The target is an RCK N-terminal domain-containing protein from Campylobacterales, possibly a single domain of it: MLVIGDKLIHFENIFFISSIQDIKNTKANSTLIFNYDEVLLKYVSENSISSAVIVTSIKEAIYANCLNAKYIISNQDLAKEIQKIADNYMFDSKNLAIIKSNDEFEQIAKNEIDGAIYEYLLELSDS

The starting binder is a nanobody (VHH): QVQLVESGGGLVQPGRSLRLSCAASGYGISGAKRAWYRQAPGKQRELVASIRSSGSANYADSVKGRFTISRDNGKNTVYLQMNSLKPEDTAVYYCNVYGSDYWGQGTQVTVSS

Predicted complex (target, then binder):
Amino acid sequence: MLVIGDKLIHFENIFFISSIQDIKNTKANSTLIFNYDEVLLKYVSENSISSAVIVTSIKEAIYANCLNAKYIISNQDLAKEIQKIADNYMFDSKNLAIIKSNDEFEQIAKNEIDGAIYEYLLELSDS
Amino acid sequence: QVQLVESGGGLVQPGRSLRLSCAASGYGISGAKRAWYRQAPGKQRELVASIRSSGSANYADSVKGRFTISRDNGKNTVYLQMNSLKPEDTAVYYCNVYGSDYWGQGTQVTVSS
């Protein structure tokens, strides 16, 4: 099980972005987190930039995987549904459920989801 | 391992300025929303200011117009410029990765004659 954002587990540099212009404020070799946006997703795909895409539907998850997102991020209920599809179609993207604390590790593991990401790394529905 | 280290606290007279720094070490959190909290003796810890990776900032009403939060993503460092300091600003100031358990050790700011 992957864990991103935990105090004890090393993870890569993460930057939240809302636009292509925000990329100038990021470190090289970082993974860029954004809410599903076709323009951003196409841009990072074409430029081979590592991405983590926050999705609200299975359709968005399919696009994120097809456009080589490293991570697909969603709430835990949606992540369970996405995981069944990801396993059936052998997604290269890793499927992550949003958690607030390590108390939620067992639930994510029992649902056989690829991993978890801490909410504090995300700027959900906000600028 | 991620560590946050505050610096720049001290004893100053009312009306003076201080600049606090919060350096982060380790990978992973350099793009996260960062915050300054403060705790005066016998009081609850309170949010003073926060700043997004984009540079967008928010402030507590008690410090608006006097304090400015800023960040340098390349250095993993967040700053708090504190102008027009008042005795009621006396507290231990903590930096934090907003919404997380990552806290600095704190730096004392004392404003008195």

The site takes in a loop near the target's N terminus (G5 to N13), the following strand (I14 to F16), the nearby D22, N25 and K27, and the C-terminal end, where helical Y120 and L121 lead into a tail (E123 to S127). Both chains are numbered sequentially, without an antibody numbering scheme. All structures and effects described here are computed predictions, untested by experiment.

Each step mutates the baseline, meaning the best design so far. The first baseline is the starting nanobody, which cannot be placed on the target with confidence.

## Step 1: G28L

G28L, in the binder's CDR1, is predicted to diminish binding. Leucine adds a hydrophobic side chain and restricts a flexible backbone, but neither version docks reliably, so contacts cannot explain the difference. G28 stays.

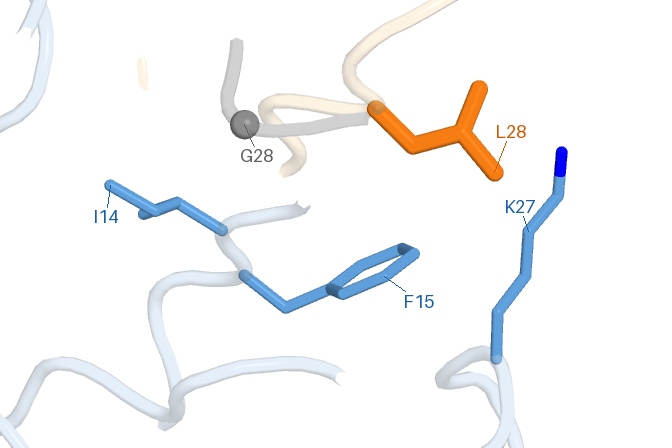
G28L with target I14, F15 and K27, the old binder laid onto the new pose; the old side chain is gray, the new one orange and target residues blue. Here and below, any dashes link polar atoms that lie close in one sampled model; the text goes by what most predictions agree on, which may be fewer bonds.

## Step 2: R52Y

In CDR2, R52Y is predicted to boost binding. A credible pose emerges, with the new tyrosine lying against target E123. Arginine might seem the natural partner for an acidic tail, but glutamate also has a short hydrocarbon stem, and a broad, neutral ring may cover it better. R52Y becomes the baseline.

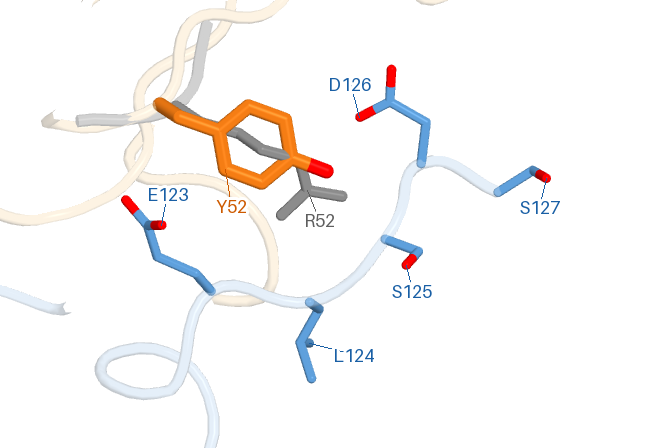
R52Y beside target residues E123 to S127.

## Step 3: S50R

A sharp drop in binding is predicted for S50R, also in CDR2. The binder's serine donates a hydrogen bond to target D126, whereas the arginine variant has no dependable pose. Although its charge complements aspartate, arginine is probably too long for a position so close to its partner. S50 is retained.

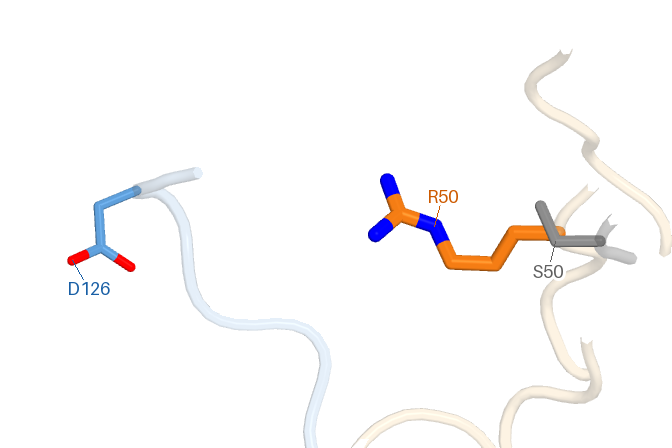
S50R beside target D126.

## Step 4: K33N

The CDR1 mutation K33N is predicted to diminish binding greatly. The lysine forms a salt bridge with target D126 and a hydrogen bond to the backbone of target L124. With asparagine, which is shorter and uncharged, the docking becomes uncertain. Holding the tail here seems to take reach, positive charge or both, and K33 stays.

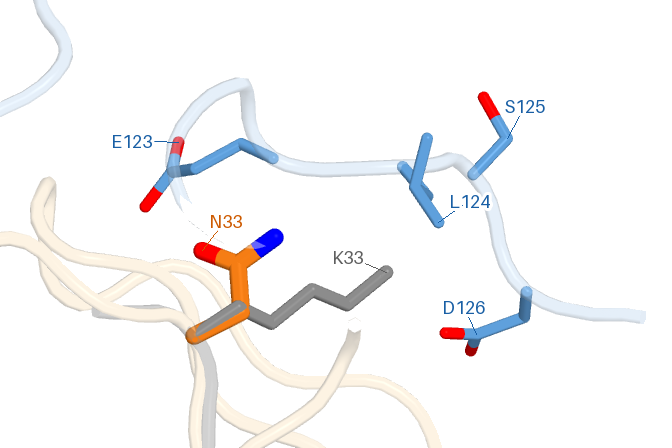
K33N with target E123 to D126, the variant laid onto the earlier design's pose.

## Step 5: Y98R

With Y98R in CDR3, predicted binding falls steeply. The tyrosine rests along target L124, S125 and D126 and hydrogen-bonds to the backbone of S125 and S127. Arginine can also donate hydrogen bonds, yet no convincing complex forms. The tail may need a broad, rigid ring to lie against. The baseline keeps Y98.

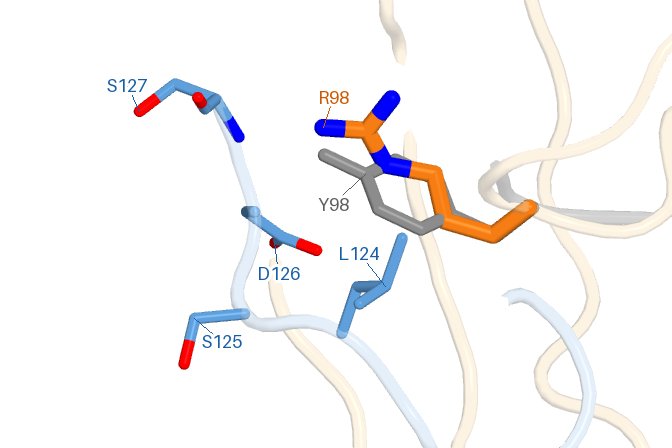
Y98R with target L124 to S127, the variant laid onto the earlier design's pose.

## Step 6: Y98H

Y98H is also predicted to diminish binding severely. Histidine preserves an aromatic ring, but a smaller, more polar one, and the placement is again unreliable. Together, the two substitutions suggest that tyrosine's particular size and shape let it cover target L124 while reaching the tail's backbone. Y98 remains.

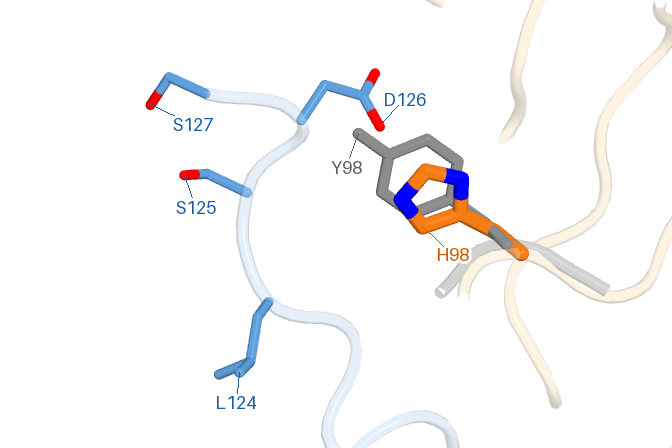
Y98H beside target L124 to S127.

## Step 7: S53M

Predicted binding is far weaker with S53M in CDR2. The serine hydrogen-bonds to the backbone of target F16 and engages target E123 through both its side chain and its backbone, linking the strand to the tail. Methionine has no hydroxyl and needs more room, either of which could explain why this variant fails to settle on the target. It is discarded.

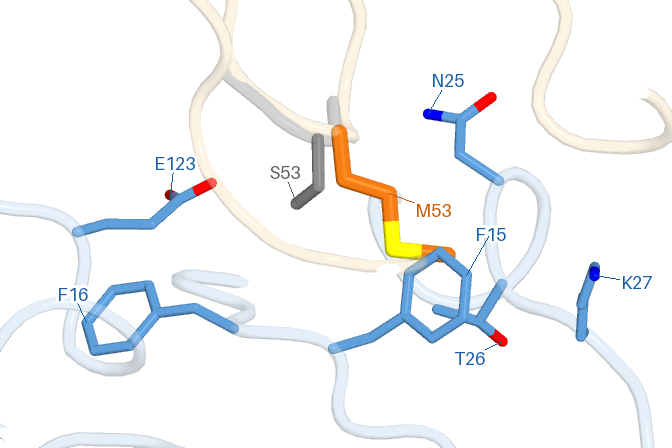
S53M with target F15, F16, N25, K27 and E123, the variant laid onto the earlier design's pose.

## Step 8: Y52M

Y52M leaves predicted binding about the same. Methionine lies against target E123 much as tyrosine does, so neither the ring nor its hydroxyl appears essential. A sizeable, largely nonpolar side chain may be all this contact needs. With no clear gain, the baseline keeps Y52.

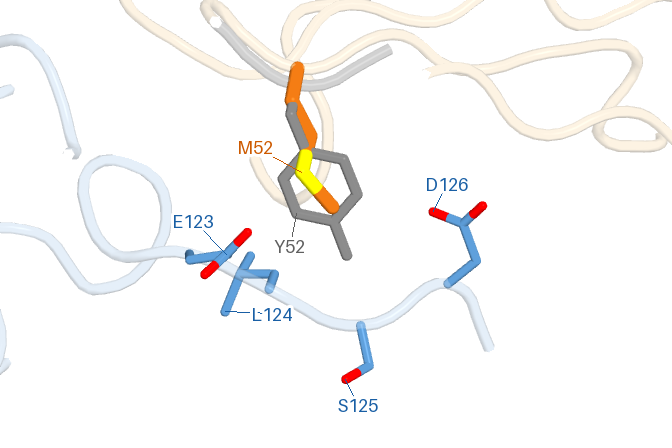
Y52M beside target E123 to D126.

## Step 9: G99M

G99M, in CDR3, is predicted to diminish binding. The glycine only grazes target Y120 and L124, and methionine, despite its size, merely brushes Y120. Meanwhile, binder Y98 loses contact with target L124, and binder S30 loses its hydrogen bond to target N13. The added side chain seems to disturb the fit without filling a pocket, so G99 stays.

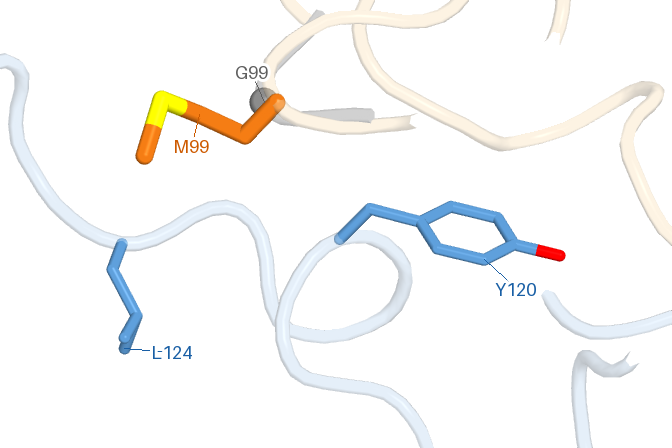
G99M beside target Y120 and L124.

## Step 10: S50Y

A large loss of binding is predicted for S50Y. Tyrosine offers a hydroxyl, as serine does for target D126, but carries it at the far end of a bulky ring, and the complex is no longer well defined. As with arginine, lack of room is the likely cause. S50 is kept.

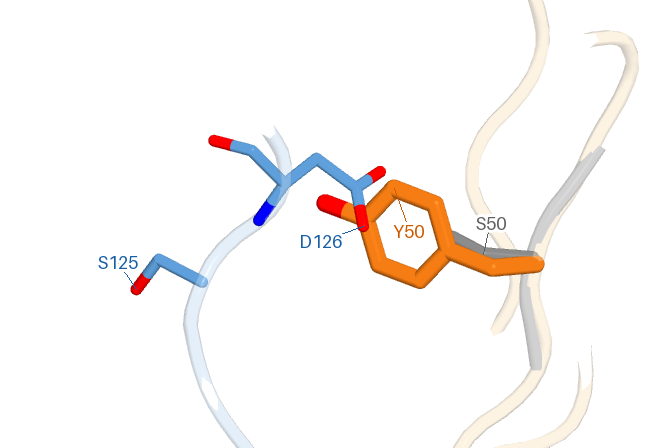
S50Y with target S125 and D126, the variant laid onto the earlier design's pose.

## Step 11: S100Y

In CDR3, S100Y is predicted to diminish binding drastically. The serine sits against target Y120. A second tyrosine could in principle stack on that ring, but the variant finds no reliable placement. The space beside Y120 may accommodate only a small residue, and the baseline retains S100.

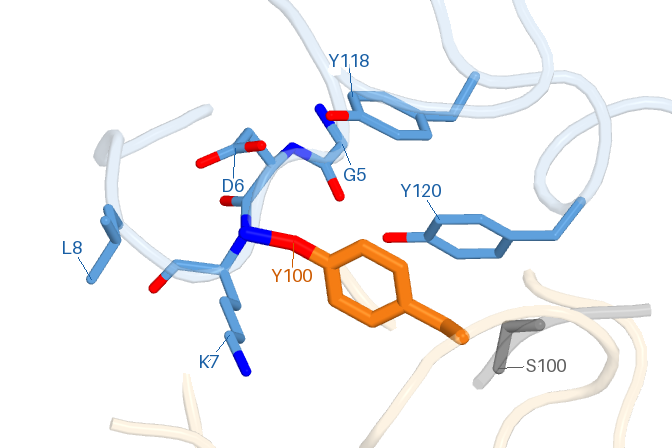
S100Y beside target G5 to L8, Y118 and Y120.

## Step 12: Y102N

Predicted binding drops markedly with Y102N, at the end of CDR3. The tyrosine contacts target K7 and Y120 and hydrogen-bonds to the backbone of target G5 and K7. Asparagine remains capable of hydrogen bonding but lacks the ring and its reach, and the pose becomes doubtful. The mutation is dropped, leaving open which part of tyrosine matters.

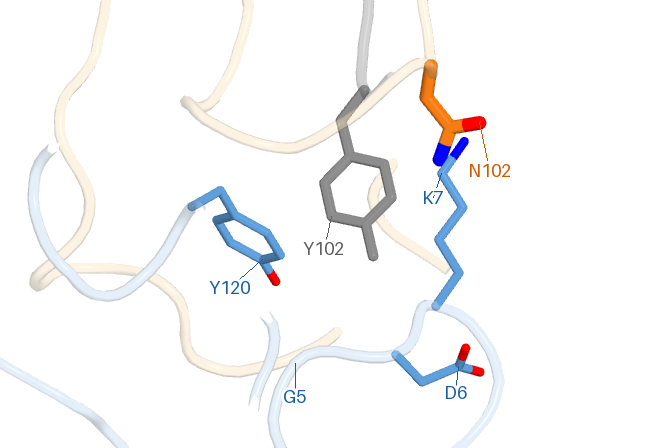
Y102N with target G5, D6, K7 and Y120, the variant laid onto the earlier design's pose.

## Step 13: Y102F

Y102F is predicted to boost binding. Removing the hydroxyl gives up the hydrogen bonds to target G5 and K7, but the ring still meets K7 and Y120, and binder G28 gains a backbone-to-backbone hydrogen bond with target I14. Set beside Y102N, this points to the ring as the useful feature. The hydroxyl may cost more to strip of water than its bonds repay. Y102F joins R52Y in the baseline.

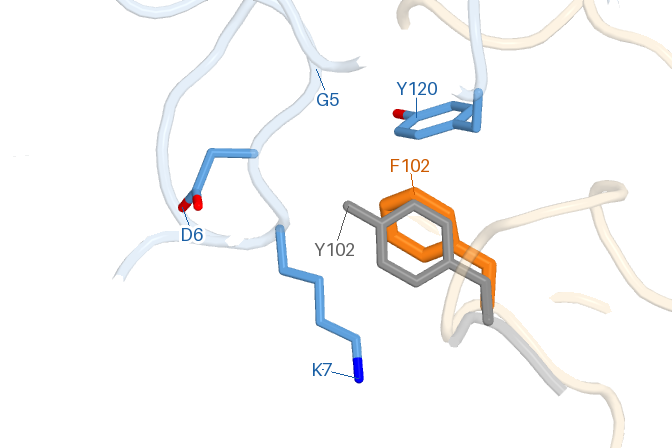
Y102F beside target G5, D6, K7 and Y120.

## Step 14: S30G

A boost in binding is predicted for S30G in CDR1. The serine hydrogen-bonds to target N13 and touches target K27, while glycine makes no lasting contact.

The surrounding contacts rearrange. Binder Y27 shifts its hydrogen bond from the backbone of target H10 to that of K7, binder N76 gains one to target K27, and binder G28 loses one to target N13. Glycine's flexibility may let the loop settle more comfortably, although the contacts alone do not establish this. S30G is carried forward.

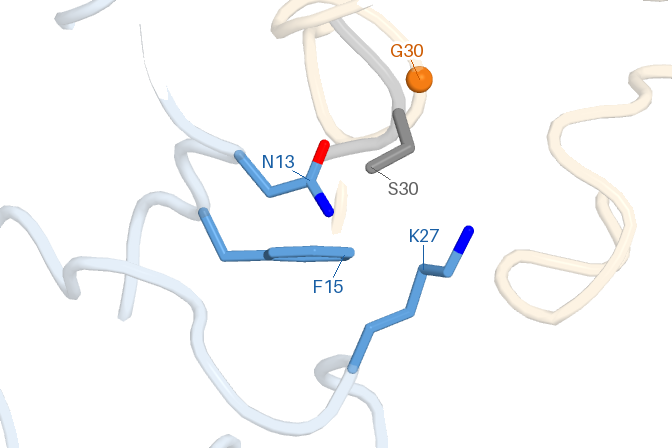
S30G beside target N13, F15 and K27.

## Step 15: S50T

The conservative mutation S50T is predicted to diminish binding. Threonine preserves the hydrogen bond to target D126 and presses against that residue as well. Binder N58 also gains a hydrogen bond to D126, but framework L47 loses its contact there. Even an extra methyl group seems to nudge the aspartate out of place, consistent with the larger penalties for arginine and tyrosine. S50 stays.

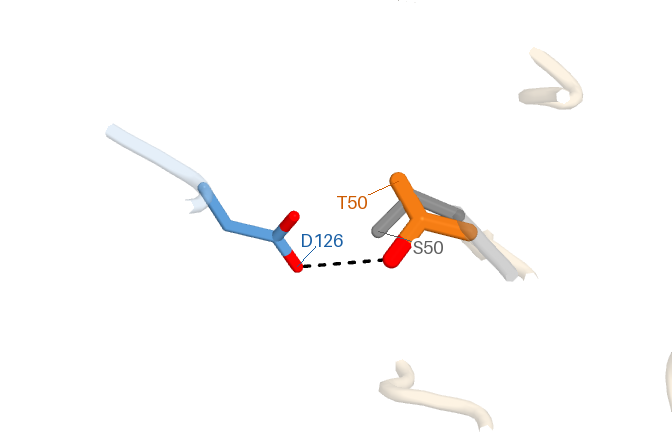
S50T beside target D126.

## Step 16: I29Y

I29Y, in CDR1, is predicted to diminish binding substantially. Isoleucine nestles against target F11 and Y120, whereas tyrosine only skims those residues and L121. Binder Y27 and D101 lose their hydrogen bonds to target K7, and new ones from binder G28 to target N13 and binder N58 to target D126 do not compensate. This hydrophobic patch apparently suits a compact aliphatic side chain, so I29 is retained.

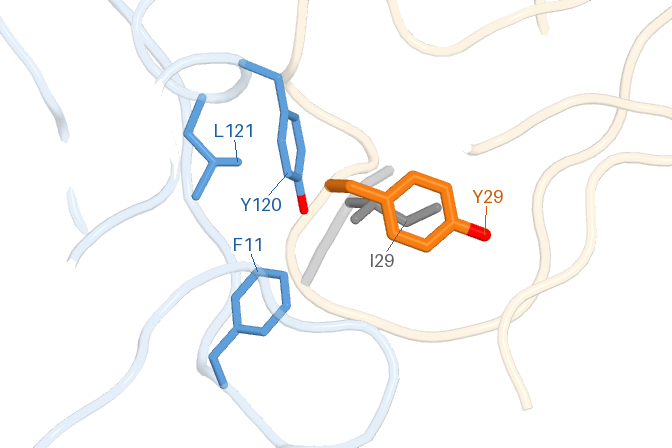
I29Y beside target F11, Y120 and L121.

## Step 17: Y52N

For Y52N, the prediction is much weaker binding. Asparagine scarcely reaches target E123, and other contacts with the tail loosen: binder K33 loses its hydrogen bond to the L124 backbone, while binder L47 and S50 let go of D126. Since methionine is tolerated and arginine is not favored, position 52 seems to need uncharged bulk to support the tail. Y52 remains.

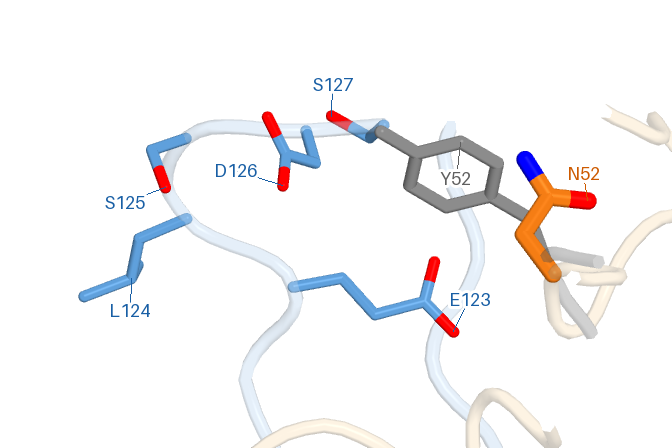
Y52N beside target E123 to S127.

## Step 18: G28L

On the current baseline, G28L is predicted to diminish binding strongly. The glycine lies lightly along target F11 to I14. Leucine makes firmer contact with target N13 and K27, but binder I29 comes away from target F11 and Y120, and binder L47 from target D126. The new contacts probably displace more valuable ones. As in step 1, G28 is kept.

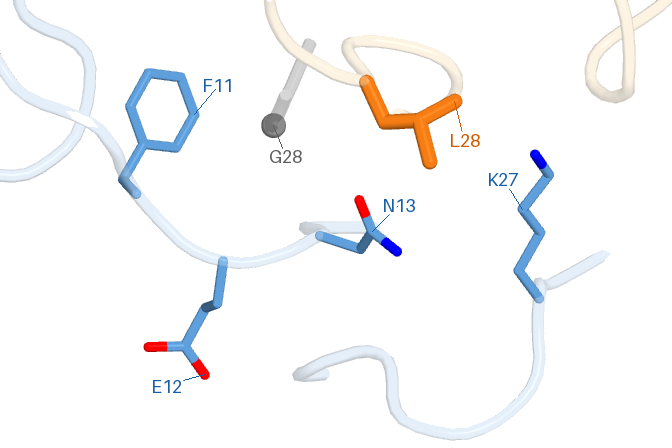
G28L beside target F11, E12, N13 and K27.

## Step 19: Y27S

Y27S, in CDR1, has little effect on predicted binding. The tyrosine spans target I9, H10 and F11 and hydrogen-bonds to the K7 backbone. Serine touches F11 and bonds to its backbone, as does the backbone of binder G28. These new bonds may offset the lost ring contacts. The baseline keeps Y27.

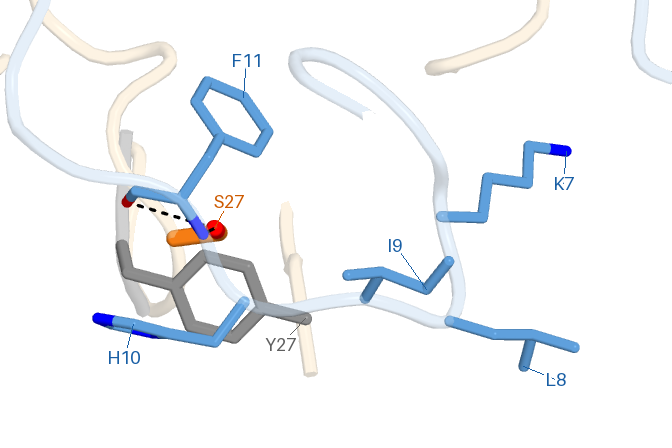
Y27S beside target K7 to F11.

## The resulting design

The best design carries S30G + R52Y + Y102F: QVQLVESGGGLVQPGRSLRLSCAASGYGIGGAKRAWYRQAPGKQRELVASIYSSGSANYADSVKGRFTISRDNGKNTVYLQMNSLKPEDTAVYYCNVYGSDFWGQGTQVTVSS

It is predicted to bind far better than the starting nanobody, with moderate confidence in the modelled interface.

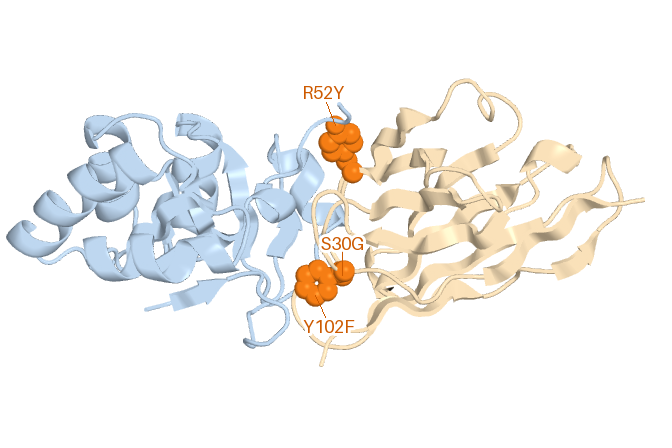
The whole final complex, with the target pale blue, the binder pale orange and side chains that differ from the start shown as orange spheres.

## What this target wants

At the target's acidic tail, the predictions favor a close, precise fit. Binder K33 supplies a long, positive side chain for D126, S50 a small hydroxyl for the same residue, and Y98 a broad ring against L124 and D126. Target E123 is best served by uncharged bulk at binder position 52, either tyrosine or methionine, and by a small hydrogen-bonding serine at 53, which also reaches the F16 backbone.

Around target Y120, the predictions favor compact, hydrophobic I29, which also meets target F11, a small residue at 100, and phenylalanine at 102, which also meets target K7. Glycine is preferred at binder positions 28, 30 and 99, while 27 accepts tyrosine or serine. Binder L47, N73, N76, V97 and D101 make further contacts, but no step varies them.

The changes to avoid are added bulk at 28, 29, 50, 53, 99 or 100, asparagine at 33, 52 or 102, and histidine at 98. Arginine is disfavored at 50, 52 and 98 despite the nearby acidic residues. On this target, the predictions reward side chains that fit the available space more consistently than those that merely add charge or hydrogen bonds.